User: The target is dihydrofolate reductase from Bacteroidales, possibly a single domain of it.

Target sequence: MKVTLIASVSANGKVLLANNPNHQIAPEVMEFLVQKAVESGNIVFGYSTYTMFIDALQDALAGKEIVVLSNNHEARSGHKTVHTPEEAVEYLRGKGMEEIIVGGGVQTYNVFLDKDLVTDIYFNVTPMVIGDGGTIGSKDDLFIKFDKMNYEPIIENVIRLHLSK

Starting nanobody, numbered sequentially along the chain: QVQLVESGGGSAQPGGSLRLSCAVSGSKSIILSVGWFRQAPGKQRELVARIWKLVNYTNYADSVKGRFTISRDNGWNTVYLQSNSLKPEDSAVYYCNVRVIEPDTGTLADYWGQGTQVTVSS

In silico complex, binder last:
């Protein structure tokens, strides 16, 4: 099972916060996220990220599996609520998915990493150094080594890194 | 599968205005953005304006900032370019572009209209 984490980060590795206007996510990054979700047939969000983006994305993701990782909230009708990253994997595997797209936010990235479920990471790197973004890697003993790293420039001043096992 | 038809071109005097329209029809894939490009004789096609559907973002070429405004209807069936304070340098064939994701494959695709001529007197 391929599990692909897609994040927008600063040059110092902080997750850009979608609700911070200084952290404007380039439109091409949102295009990539949607492209991967459509291609794979699914996307997994944390609840806060889900509520922030679902109105904008629901038409683009029509007919795709939208999974919300939450202990305290329910997704809209027609979307799946799960409580653990393992439940997301089990559910999407049962739907015949070959790749799972983890769309954020930072807590959702971290629970997938903590469970050692992630096989691929895309970091869309924006040329900023920030102190207020989200931190990837919440446990002090987290250590994951990937076999390959590739990169490509996508637009002015944004580089996409691809880590794969 | 997506068809684009531009209209509203024609002749203008310097300082005049034209409103270009782009009708979007056919089977619509997932629309990511709609834009206007232009090409003058002997020049490369260049971006004029682009409006992004998935985010609240609009991009303009520096040469048209403050003079041109891109807009669309609520259904994304028609996209407009309001072109004010026209200059002879704005003379070109104007093309509408739609960028989409194909819903079955996730493949990015661009669709183009046939173009509409804008001619500003020198």
């Amino acid at each position: 099972m391929k599990v692909t984490l897609i994040a927008s980060v600063s040059a110092n590795g902080k997750v850009l916060l979608a609700n911070n206007p200084n952290h404007q996510i380039a439109p091409e990054v949102m295009e990539f996220l949607v492209q991967k979700a459509v291609e794979s047939g699914n996307i997994v969000f944390g609840y806060s990220t889900y509520t922030m983006f679902i109105d904008a994305l629901q038409d683009a993701l029509a007919g795709k599996e939208i999974v919300v990782l939450s202990n305290n909230h329910e997704a809209r009708s027609g979307h799946k609520t799960v409580h653990t990253p393992e439940e997301a994997v089990e559910y999407l595997r049962g739907k015949g998915m070959e790749e799972i797209i983890v769309g954020g936010g930072v807590q959702t990235y971290n629970v997938f990493l903590d469970k050692d479920l992630v096989t691929d990471i895309y970091f869309n790197v924006t040329p900023m150094v920030i102190g207020d973004g989200g931190t990837i890697g919440s446990k002090d003993d987290l250590f994951i080594k990937f076999d390959k790293m590739n990169y490509e420039p996508i637009i002015e001043n944004v580089i996409r890194l691809h880590l794969s096992k | 599968q997506v068809q684009l038809v531009e209209s509203g071109g024609g002749s203008a005097q310097p300082g005049g205005s034209l409103r270009l329209s782009c009708a979007v029809s056919g089977s619509k894939s997932i629309i990511l953005s709609v834009g206007w490009f232009r090409q003058a004789p002997g020049k490369q096609r260049e971006l004029v304006a682009r409006i992004w559907k998935l985010v609240n973002y609009t991009n303009y070429a520096d040469s048209v900032k403050g003079r041109f405004t891109i807009s669309r209807d609520n259904g994304w069936n028609t996209v407009y370019l309001q072109s004010n304070s026209l200059k002879p340098e704005d003379s070109a064939v104007y093309y509408c572009n739609v960028r989409v994701i194909e819903p079955d494959t996730g493949t990015l695709a661009d669709y183009w209209g046939q173009g509409t001529q804008v001619t500003v007197s020198s």

Reply: All structures and outcomes here are computed predictions, with no experimental check.

User: The binder's P103, in CDR3, makes a backbone hydrogen bond to target K64. How does P103R alter the predicted interaction?

Reply: It enhances it, and this variant becomes the template for further substitutions. R103 hydrogen-bonds to the backbone of target D59. Arginine's long side chain and hydrogen-bond donors probably let it reach a partner that proline cannot.

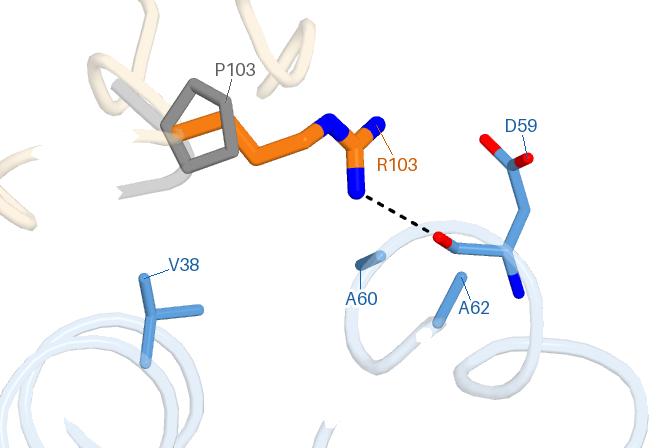
P103R near target D59, A60 and A62, with the old side chain gray, the new one orange and target residues blue. In every panel, a dashed line is a polar contact in that particular model; only those that persist from model to model count as bonds in the text.

User: Y57, in CDR2, rests against target P27. Is predicted binding weaker or stronger with Y57N?

Reply: Neither, so the template stays. N57 still rests on P27, suggesting that an aromatic ring is dispensable here. The backbone hydrogen bond from binder G106 to target Q35 disappears at no evident cost.

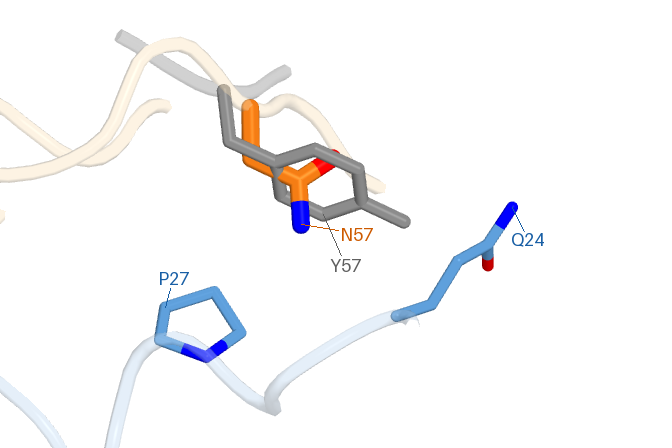
Y57N beside target Q24 and P27.

User: In CDR2, W52 lies on target P27 and hydrogen-bonds to E31, while V55 touches target P27 and M30. True or false: W52N/V55L weakens predicted binding.

Reply: True, by a wide margin, and the pair is dropped. L55 keeps valine's partners, but N52 retains only P27. Binder R99 gains a salt bridge to target E31, while G106 loses its bond to Q35. Removing the large ring may be the problem, though the two substitutions cannot be separated.

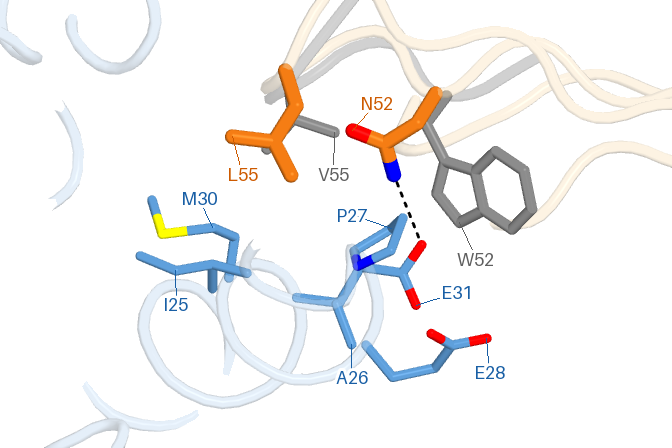
W52N/V55L among target P27, E28, M30 and E31.

User: G106, in CDR3, bonds through its backbone to target Q35. What does G106D do to the modelled interaction?

Reply: It diminishes it, so glycine stays. D106 touches target V38 and forms a salt bridge with K64, but gives up the Q35 bond. Elsewhere, binder R99 pairs with target E31, W52 trades its E31 hydrogen bond for contact with E28, and I101 leaves V34. Adding a side chain may disturb how the loop sits.

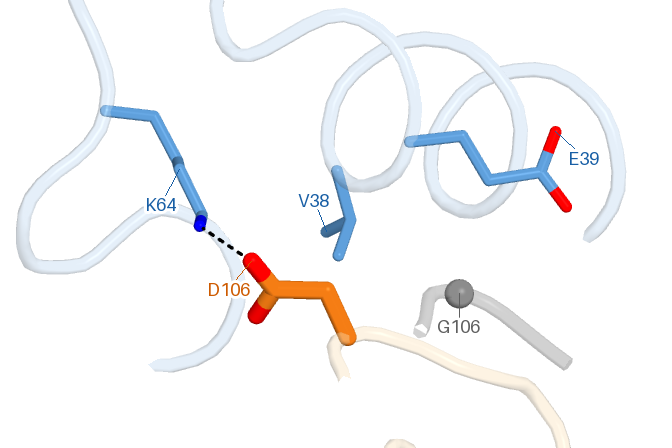
G106D with target V38, E39 and K64.

User: I101, also in CDR3, nestles against target V34, Q35 and V38, and G106 has its bond to Q35. Should I expect weaker or stronger binding with I101L/G106R?

Reply: Much weaker in the prediction, and neither is kept. L101 holds only V38. R106 preserves the Q35 bond and touches V38, but brings positive charge close to target K64. Binder W52 also loses its hydrogen bond to E31, which R99 now engages. Poorer packing and repulsion could both contribute.

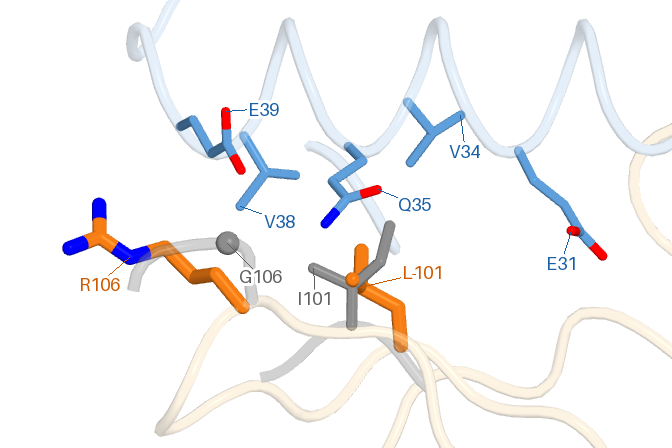
I101L/G106R with target V34, Q35, V38 and E39.

User: Y57 contacts target P27, and R103 bonds to the target's D59 backbone. True or false: Y57S/R103F makes a weaker predicted binder.

Reply: True, far weaker, and the template stands. The variant has no reliable placement on the target, so its contacts cannot be read. Phenylalanine cannot supply arginine's side-chain hydrogen bond, but serine may share the blame.

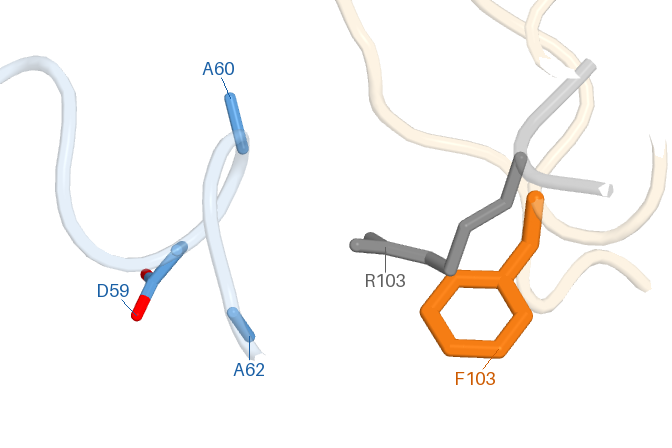
R103F near target D59, A60 and A62.

User: W52 sits on target P27 and donates a hydrogen bond to E31. How does W52Y alone change the predicted interaction?

Reply: The interaction is enhanced, and this is the new template. Y52 lies against target P27, E28 and E31, and hydrogen-bonds to E28. Tyrosine keeps a flat ring for the proline, while its hydroxyl seems well placed for the neighboring glutamate.

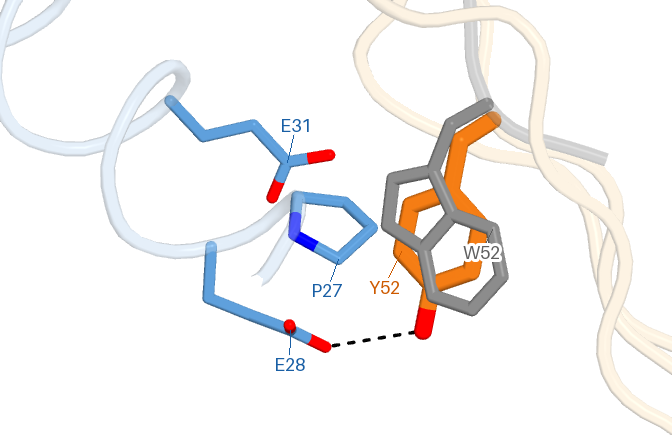
W52Y against target P27, E28 and E31.

User: Y57 leans on target P27, and E102, in CDR3, only grazes target V38. Weaker or stronger in the prediction: Y57E/E102D?

Reply: Stronger, and both join the template. E57 just brushes P27, and D102 remains marginal at V38. Binder R103 adds a backbone hydrogen bond to target K64, while I30 and L108 lose touch with target V38 and Q35, respectively. These shifts do not clearly explain the gain, and neither substitution can be credited alone.

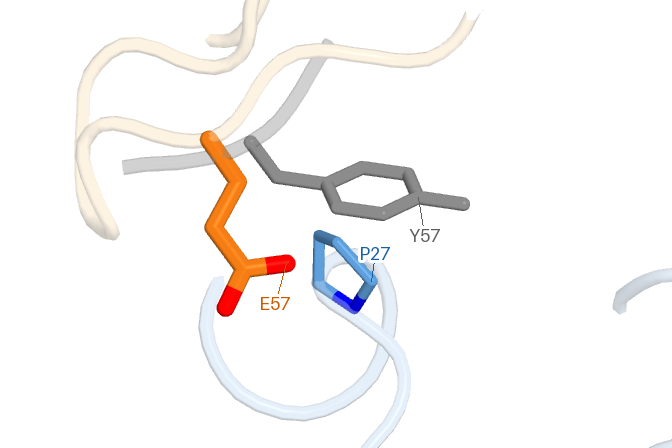
Y57E beside target P27.

User: L32, in CDR1, presses against target E31. True or false: L32A lowers the predicted affinity.

Reply: True, so leucine stays. A32 still touches E31, and binder I101 now does too. The contacts alone do not explain the loss, but a methyl group probably covers the glutamate's hydrocarbon stem less well than leucine does.

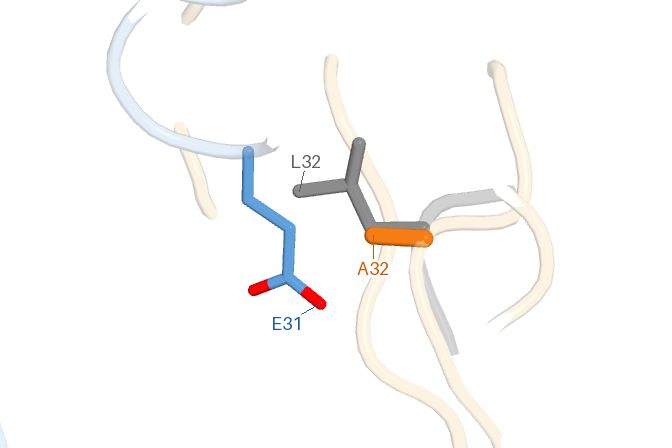
L32A next to target E31.

User: T105, in CDR3, makes only glancing contact with target E39. What is the computed effect of T105R?

Reply: The interaction is essentially unaltered, and the template is retained. R105 stays at the fringe of E39 without forming a salt bridge, so opposite charges nearby are apparently not enough. Binder Y52 regains a contact with target E31 that the current template lacks.

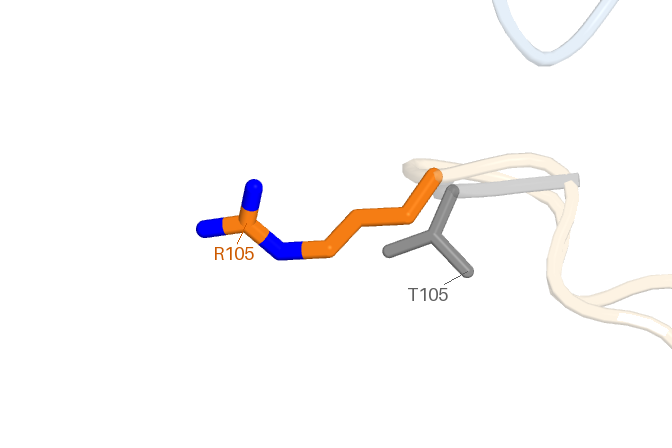
T105R, with no target residue close enough to draw.

User: A109, in CDR3, has no consistent contact with the target. Does A109Y make predicted binding weaker or stronger?

Reply: Neither, and alanine stays. Y109 finds no lasting partner, so the extra bulk probably lies outside the interface. Binder Y52 again touches target E31, without evident benefit.

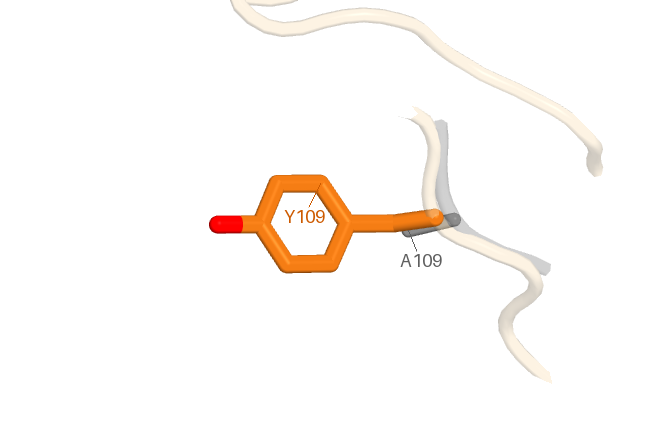
A109Y, with no target residue near enough to show.

User: The binder's K28, in CDR1, makes no regular contact with the target. True or false: K28S weakens modelled binding.

Reply: False; it barely shifts, and the template is unchanged. S28 is equally unengaged, suggesting that the lysine's charge matters little. The contact between binder Y52 and target E31 appears here too.

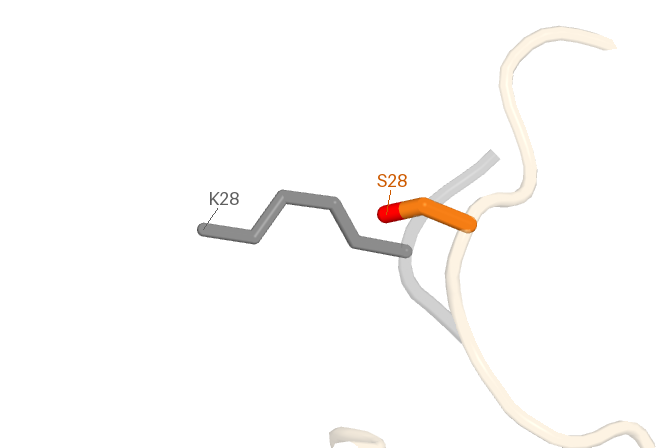
K28S, with no target residue in drawing range.

User: Like K28, the binder's N56, in CDR2, has no stable target partner. How does K28S/N56P alter the predicted interaction?

Reply: It leaves it about the same, and the pair is not adopted. Neither new residue engages the target, although binder E57 settles onto target P27. The loop appears to tolerate proline's restricted backbone.

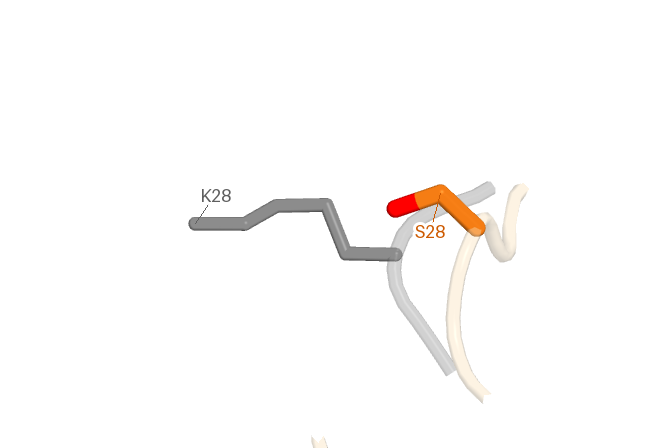
The K28S substitution of this pair, with no target residue close enough to draw.

User: R103 bonds to the backbone of target D59 and, through a backbone hydrogen bond, to K64. Weaker or stronger, as computed: R103I?

Reply: Far weaker, so arginine stays. I103 keeps the K64 bond but loses the one to D59. A short, branched, nonpolar side chain cannot donate that bond. Together with the gain over proline, this suggests that arginine's polar tip is an important anchor.

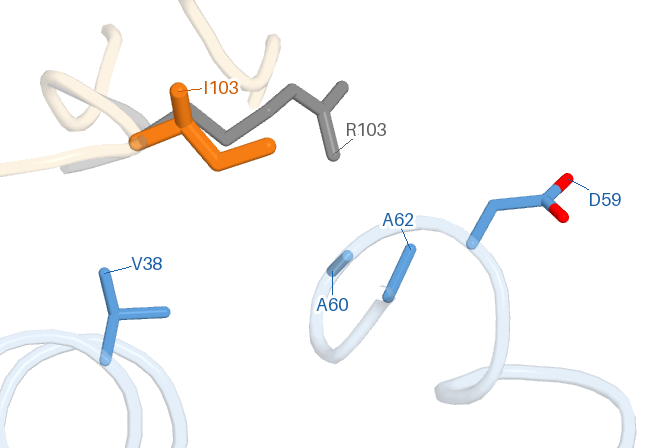
R103I near target V38, D59, A60 and A62.

User: N56 has no persistent contact with the target. True or false: N56P on its own makes a weaker predicted binder.

Reply: False; there is little change, and the template stays. P56 remains out of contact, and binder E57 again rests on target P27. With K28S also neutral alone, the pair's result is unlikely to hide opposing effects.

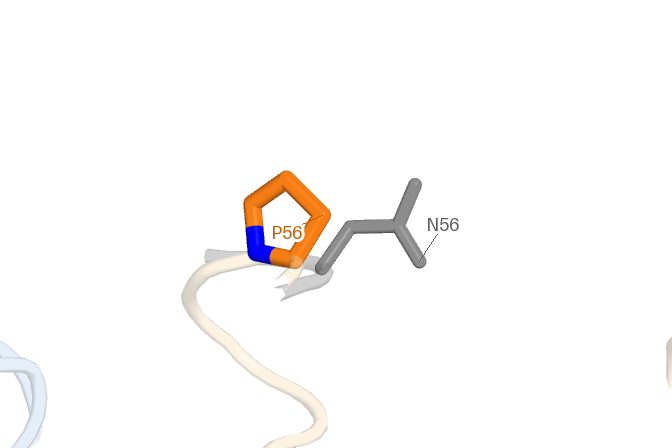
N56P, with no target residue near enough to show.

User: Y52 lies against target P27 and E28 and hydrogen-bonds to E28. What does Y52D do to the modelled interaction?

Reply: It diminishes it greatly, and tyrosine is kept. No dependable binding position emerges, so any reason is an inference. Aspartate removes the ring that covers P27 and would put negative charge near target E28 and E31. The need for a ring would also fit the earlier loss with W52N/V55L.

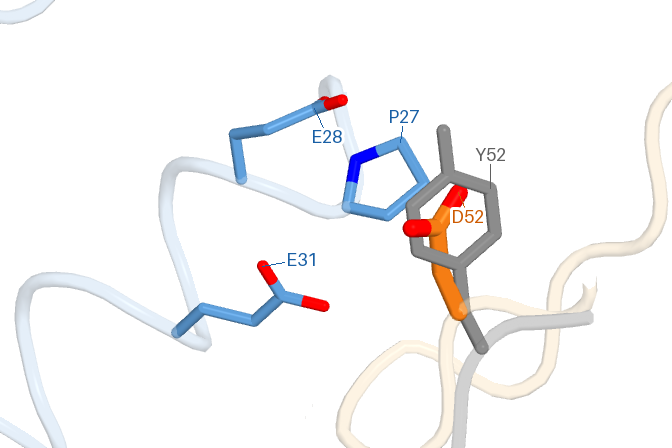
Y52D laid onto the template's pose, with target P27, E28 and E31.

User: G106 has its backbone hydrogen bond to target Q35. Is predicted binding weaker or stronger with G106E?

Reply: Weaker, and glycine remains. E106 forms a salt bridge with target K64, but the Q35 bond goes, as does the backbone bond between binder R103 and K64. New contacts, including a hydrogen bond from binder S33 to target E31, do not compensate. Since Y57N loses the Q35 bond harmlessly, that loss is probably not the whole explanation. Glycine's small size or flexibility may be what suits this loop.

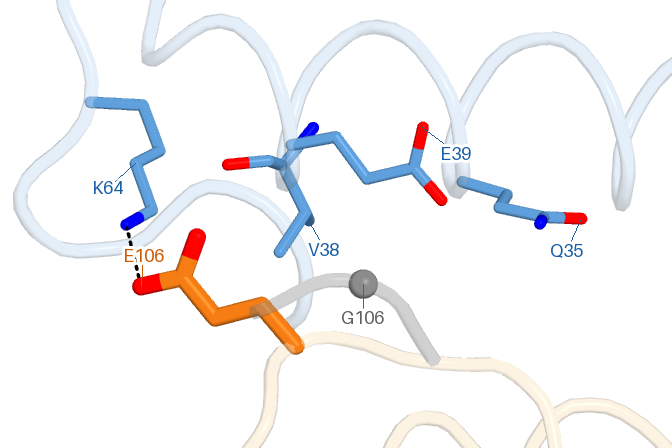
G106E with target Q35, V38, E39 and K64.

User: Which design is best overall?

Reply: The template carrying W52Y/Y57E/E102D/P103R. Its predicted binding is far better than the starting nanobody's, and its interface is modelled with confidence.

Final sequence: QVQLVESGGGSAQPGGSLRLSCAVSGSKSIILSVGWFRQAPGKQRELVARIYKLVNETNYADSVKGRFTISRDNGWNTVYLQSNSLKPEDSAVYYCNVRVIDRDTGTLADYWGQGTQVTVSS

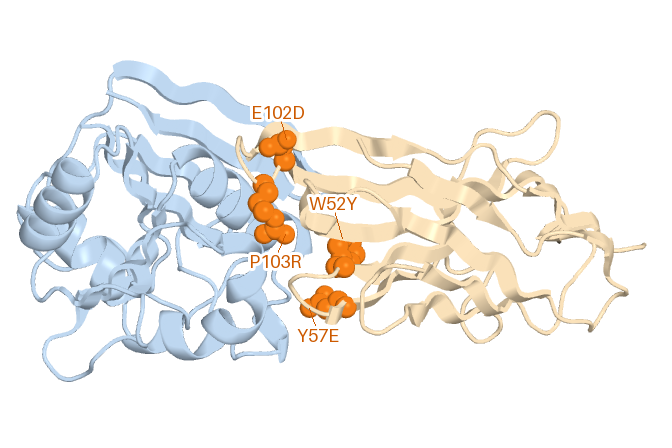
The whole final complex, with the target pale blue, the binder pale orange and side chains that differ from the start as orange spheres.

User: What does this target want from a binder?

Reply: The predictions favor polar anchors on either side of a largely nonpolar contact. One is an aromatic residue at binder position 52, best of those tried as tyrosine, which covers target P27 and hydrogen-bonds to E28. The other is arginine at 103, reaching the target's D59 backbone, with a further backbone bond to K64.

Between them, binder L32, L54, V55 and I101 cover the target's helical surface from P27 to Q35, while I30 rests on A60. Leucine does better than alanine at 32. V55 and I101 are changed only in pairs, and I30 and L54 not at all, so their ideal side chains remain open. Glycine is favored at 106, where the backbone bonds to target Q35.

Binder positions 28, 56, 105 and 109 accept the substitutions tried without predicted gain. Position 57 needs no ring, and E57 with D102 is favored as a pair. The predictions argue against aspartate at 52, a nonpolar residue at 103, trimming L32, and charged side chains at 106, even when they form a salt bridge with target K64.